A nanobody against an antibiotic biosynthesis monooxygenase from Micrococcales

Target monooxygenase: MFARVSTYQPGPGSSGAPTDDTVSRVLQLPGCLGIYYLLGKDNKSLSISLWEDQEALAGSEEAATKIRTETSAEQHMQILGVEEYEVLTRQLKG

Starting nanobody: QVQLVESGGGLVQAGGSLRLSCAASRRTDDILIMAWFRQAPGKEREFVAKILWALGGTTYGDSVKGRFTISRDKGKNTVYLQMDSLKPEDTAVYYCAAARGFGGGSLEEYYDYWGQGTQVTVSS

Predicted starting complex, target first:
Amino acid sequence: MFARVSTYQPGPGSSGAPTDDTVSRVLQLPGCLGIYYLLGKDNKSLSISLWEDQEALAGSEEAATKIRTETSAEQHMQILGVEEYEVLTRQLKG
Amino acid sequence: QVQLVESGGGLVQAGGSLRLSCAASRRTDDILIMAWFRQAPGKEREFVAKILWALGGTTYGDSVKGRFTISRDKGKNTVYLQMDSLKPEDTAVYYCAAARGFGGGSLEEYYDYWGQGTQVTVSS
């Protein structure tokens, strides 16, 4: 399991919340397992997308970049960084 | 649907203070952010302040920093704007807004719900 972590700076008036369309476009990419959007007190936000394997992560790069660039421009958000991770452990209660 | 209702607007002398309130008509468990915007006649809508509902972090527009304070009362589903050291330039209709987290669906990508506005007039 792999993750792509994107960090954003929303403009002062931006909510930083994704639209339903943005979320749906990411979830439809091959091998996407899910996505989290996080908002912090310091007016910074994160997206964490999860991918079933390294091939899915790599194969999604172009489409994910397009989605990120288009939605950030529409929502007046700056993209601060994009990083990729291998998930070492995942445990949820229940 | 959530309805947002502003109150507390009025006429005030320059240097005075007002406190605006915005109450949500229903429980707002899915509300992520509440905010204040303002619009003067012939001008574009301007961001004033926002507050993260759960975490309490605040952001202010440059024109109001140090003079205005946003706060919330989660138990009353209400956000407040304390406006001190008011200037004639603060004259506007003030709008309350709220953004949901995932599932909002609004193409006004900043905020899903808007109030009707309350008039603030600052006389010299």

The site centred on the target's P12–S15 loop and nearby L39, K41 and N43, with further contacts at helical D20 and Q75. All three binder CDRs and framework residue F47 took part. Numbering is sequential along each chain, not an antibody scheme. Every structure, and the effect of every change, was computed rather than measured.

1. The predicted consequence of K50→R, in the binder's CDR2, was a large loss of binding. The lysine had rested against target P12 and hydrogen-bonded to N43 and the backbone of P12 and S14. The arginine variant could not be placed reliably. Since the charge was kept, the size and geometry of lysine probably mattered.

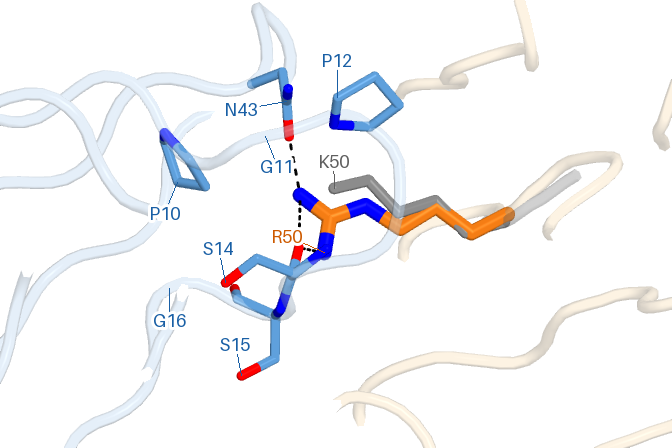
K50→R near target P12, S14 and N43, with the old side chain gray, the new one orange and target residues blue. Dashes in these pictures mark polar contacts in a single prediction; a bond that most other predictions lack is treated as absent in the text.

2. In the modelled complex, the CDR3 variant Y111→I bound far less favorably than the starting design. Tyrosine had lain against target S15 and hydrogen-bonded to the G13 backbone. Isoleucine has neither ring nor hydroxyl, which may explain why no dependable pose emerged.

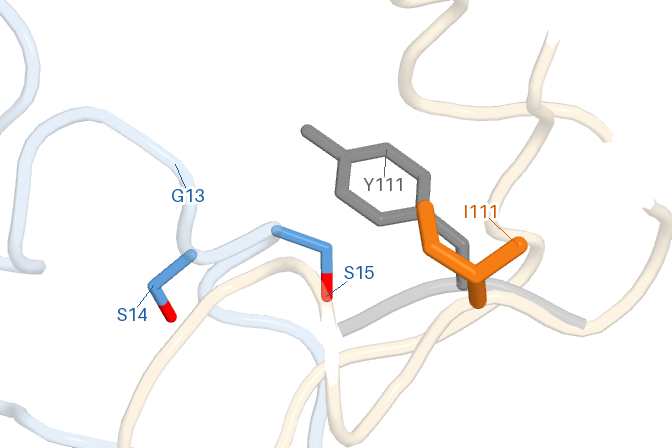
Y111→I laid onto the earlier pose, beside target G13, S14 and S15.

3. With L55→Q in CDR2, predicted binding got worse. Leucine had packed against target K41, and the variant's placement was uncertain. A nonpolar side chain may better suit the hydrocarbon stretch of that lysine.

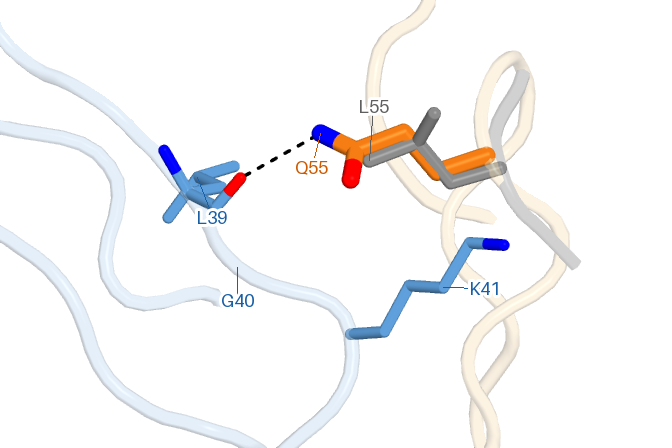
L55→Q near target L39, G40 and K41.

4. The next change was Y111→V, and the computed outcome was a steep decline. Like isoleucine, valine cannot supply tyrosine's hydrogen bond to target G13, and it gave no trustworthy complex. Hydrophobic character alone seemed insufficient here.

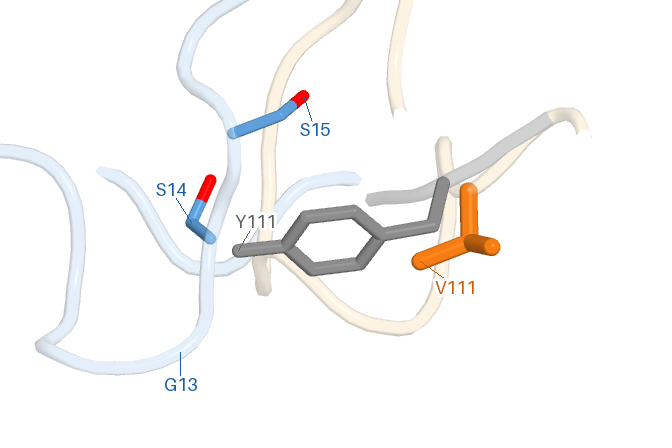
Y111→V laid onto the earlier pose, beside target G13 to S15.

5. Together, K50→T, G103→L and Y110→M brought a large predicted loss, with no settled pose. Besides removing the lysine, they altered binder G103, whose backbone had bonded to target D20, and binder Y110, which had contacted target S14, S15 and Q75. Their effects could not be separated.

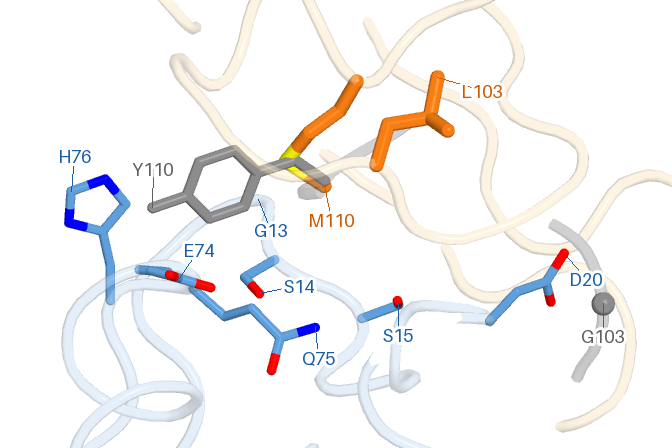
Y110→M and G103→L, with target S14, S15, D20 and Q75.

6. The CDR3 variant carrying G101→P, E108→D and E109→L was modelled to bind more favorably than the starting design. Binder E109 had only grazed the target, whereas leucine packed against target G13, S14 and H76 and hydrogen-bonded through its backbone to S15. Binder P101 brushed target A17 and P18, where glycine had made no lasting contact, and position 108 stayed unengaged. Leucine may have seated CDR3 more closely, though no change was isolated. All three were carried forward.

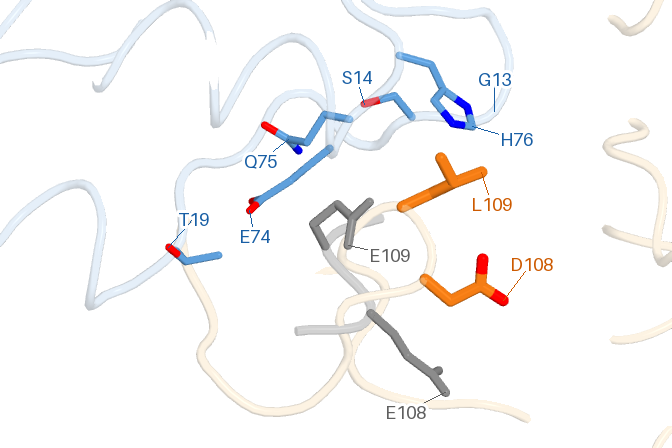
E109→L and E108→D, with target G13, S14, Q75 and H76.

7. With P101→Q, L109→E and Y111→I, predicted binding got far worse than in design 6, and the interface became uncertain. The changes removed the proline near target A17, the leucine against H76 and the tyrosine bonded to G13. Y111→I had already been damaging alone and could have sufficed.

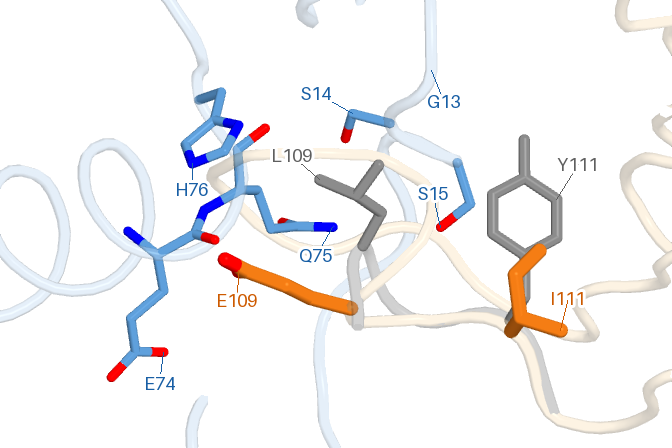
L109→E and Y111→I laid onto the earlier pose, near target G13 to S15 and H76.

8. The change Y110→K gave an improvement in computed binding and was kept. Tyrosine had packed against target T19 and Q75 and hydrogen-bonded to E74. Lysine lay against A17 instead, retaining the backbone bond to S15. Elsewhere, binder L55 gained contact with target G40, and binder F102 with target V23. The benefit may have come from this resettling, or from a positive charge near an acidic surface, although no salt bridge appeared.

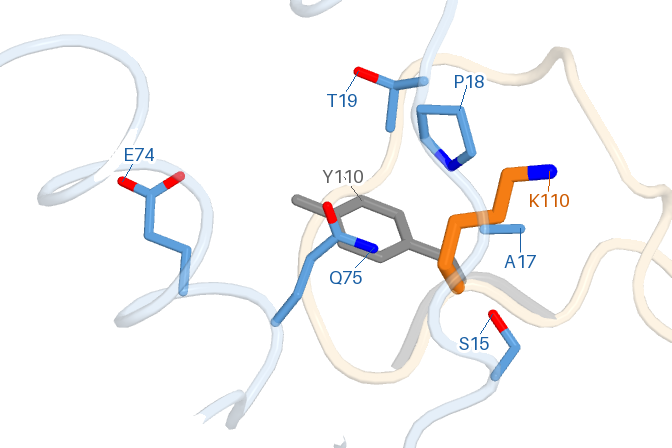
Y110→K among target S15, A17, T19, E74 and Q75.

9. The predicted consequence of T58→E, G103→K and L107→T was a large loss relative to design 8. Binder L107 had packed against target T19 and E74, while binder T58 skimmed target K41 and binder G103 skimmed target P18 to D20. The variant had no reliable pose. Lost leucine packing or crowding at the glycine could have contributed.

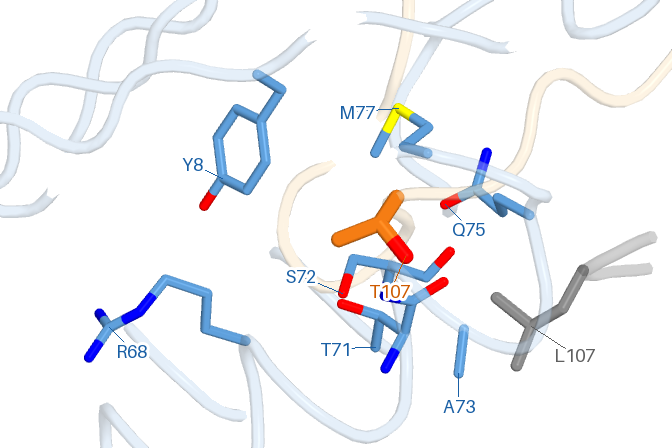
L107→T laid onto the earlier pose, near target T71, S72, A73 and Q75.

10. In the modelled complex, the CDR3 variant G105→A bound about as favorably as the best design so far. Glycine had made no consistent contact, and alanine just reached target T19. New hydrogen bonds ran from the backbones of binder G103 and G104 to target P18 and D20, respectively, without evident benefit. The change was not kept.

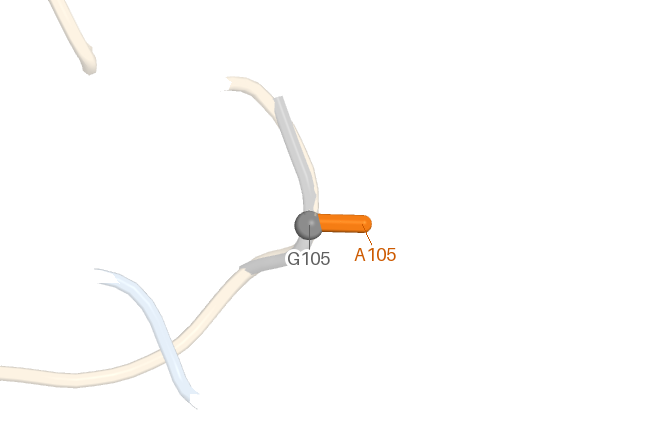
G105→A, with no target residue close enough to be drawn.

11. With K50→H, predicted binding got far worse, and the binder found no convincing placement. Histidine is shorter, more rigid and mostly neutral, so it probably could not bridge target P12, S14 and N43 as lysine had.

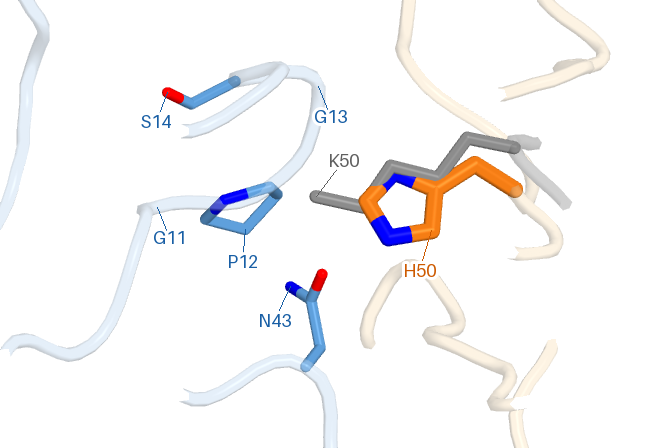
K50→H near target P12, G13, S14 and N43.

12. The next change, K110→V, produced a decline in computed binding. Valine kept the backbone bond to target S15 but traded A17 for T19 and Q75, resembling the earlier tyrosine. Packing was also lost between binder K50 and target P12, and between binder L55 and target G40. Both comparisons suggested that a flexible, charged side chain suited position 110.

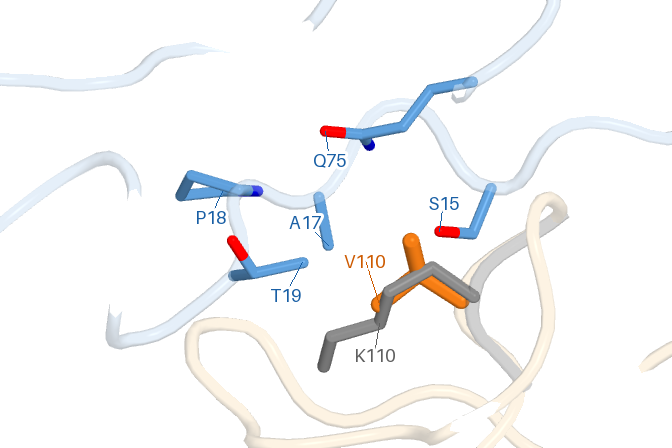
K110→V among target S15, A17, T19 and Q75.

13. Combining K50→N, G104→L and L109→H brought a large predicted loss and left the complex poorly defined. Binder G104 had only brushed target T19 and D20, but binder K50 and L109 had both gripped the target's P12–S15 loop. Disturbing that grip was a plausible cause.

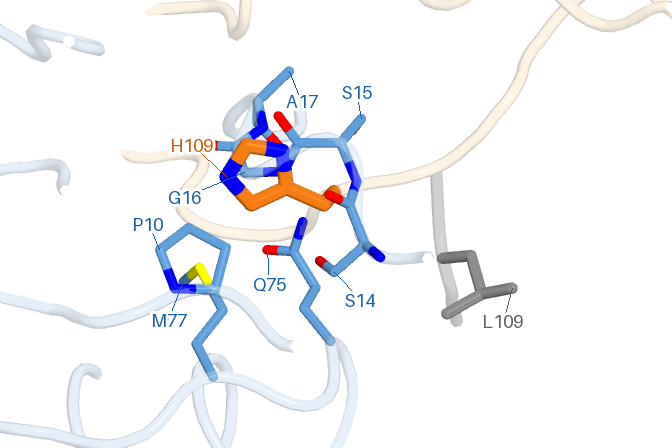
L109→H laid onto the earlier pose, near target S14, S15, A17 and Q75.

14. The P101→Q variant was modelled to bind far less favorably than the best design so far. Proline's light contact with target A17 and P18 disappeared, as did packing by binder K50, L55 and F102 against target P12, G40 and D20, respectively. Its own contacts seemed too faint to explain the loss, so proline may have held CDR3 in shape.

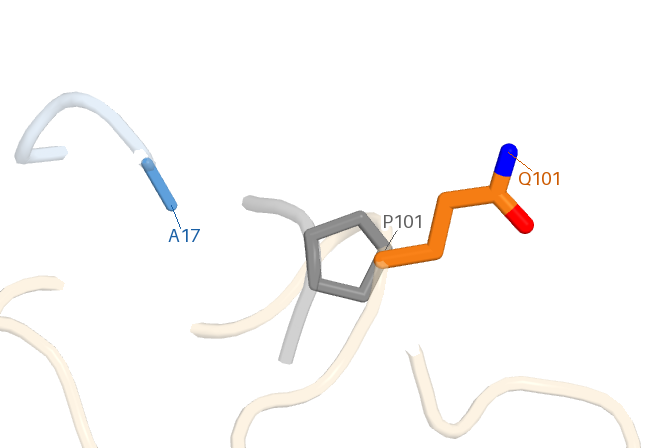
P101→Q beside target A17.

15. With L32→D, L52→F and F102→W, one in each CDR, predicted binding got far worse, and no pose was credible. Both leucines had lain against target L39, and the phenylalanine against target T19, D20 and V23. A charge beside nonpolar L39, or the bulk of the larger rings, might have been responsible.

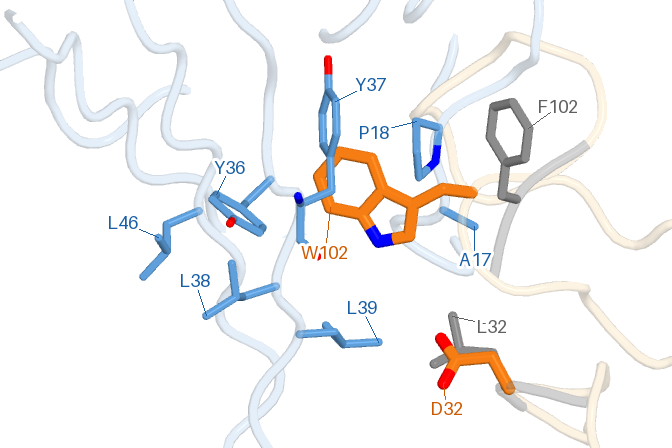
F102→W and L32→D laid onto the earlier pose, near target A17, P18, Y37 and L39.

16. The changes L52→Q, F102→L and G104→T gave an improvement in computed binding and were kept. Binder Q52 preserved the packing against target L39 and K41 and added a hydrogen bond to the G40 backbone. Binder L102 retained target T19 and D20 while exchanging V23 for P18, and position 104 remained peripheral. Binder L32 reached target A17, and binder G103 bonded backbone to backbone with target D20, although binder K50 and L55 lost their packing against target P12 and G40. The new bonds may have outweighed those losses, but no single change could be credited.

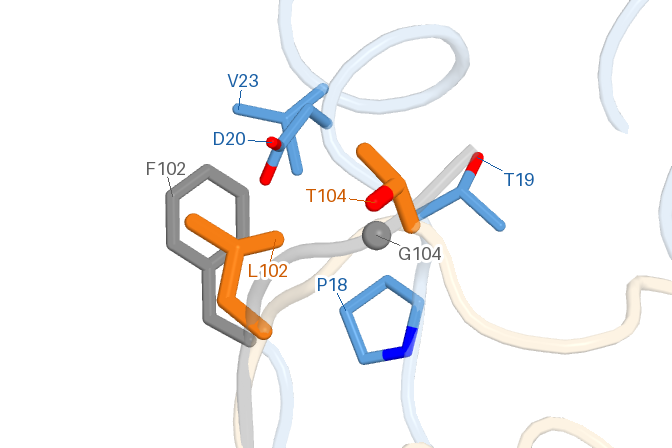
F102→L and G104→T near target P18, T19, D20 and V23.

Design 16 was the best overall, with a confidently modelled interface and far better predicted binding than the start.

Final nanobody: QVQLVESGGGLVQAGGSLRLSCAASRRTDDILIMAWFRQAPGKEREFVAKIQWALGGTTYGDSVKGRFTISRDKGKNTVYLQMDSLKPEDTAVYYCAAARPLGTGSLDLKYDYWGQGTQVTVSS

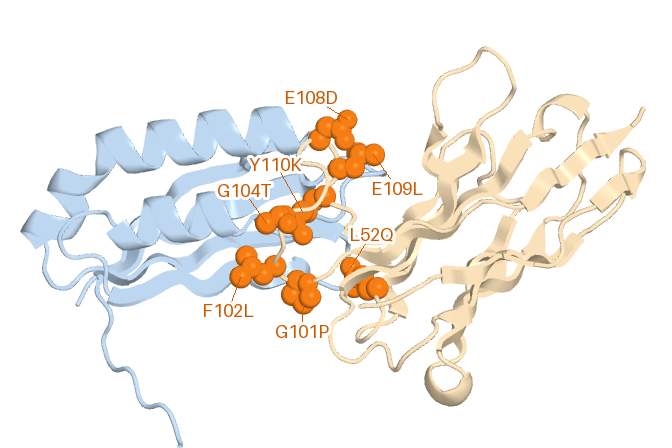
The final complex, with the target pale blue, the binder pale orange and side chains that differ from the start as orange spheres.

The predictions favored a binder that hydrogen-bonded to the backbone of the target's P12–S15 loop, using lysine at binder position 50 and tyrosine at 111. Binder F47 and T59 packed alongside, while L109 and K110 held target S15 through their backbones. Lysine was preferred to tyrosine or valine at 110, and proline to glutamine at 101, perhaps for loop shape.

Around target L39 to K41, the favored binder had leucines at 32 and 55 and a glutamine at 52 that both packed and hydrogen-bonded. Along target P18 to D20, it had leucines at 102 and 107 and a backbone-bonding glycine at 103. Except for 55, these positions, like 109, were changed only in combination, so their preferences were less certain.

The predictions most clearly disfavored replacing binder K50, even with arginine, putting a branched aliphatic residue at 111, or putting glutamine at 101 and, less severely, at 55.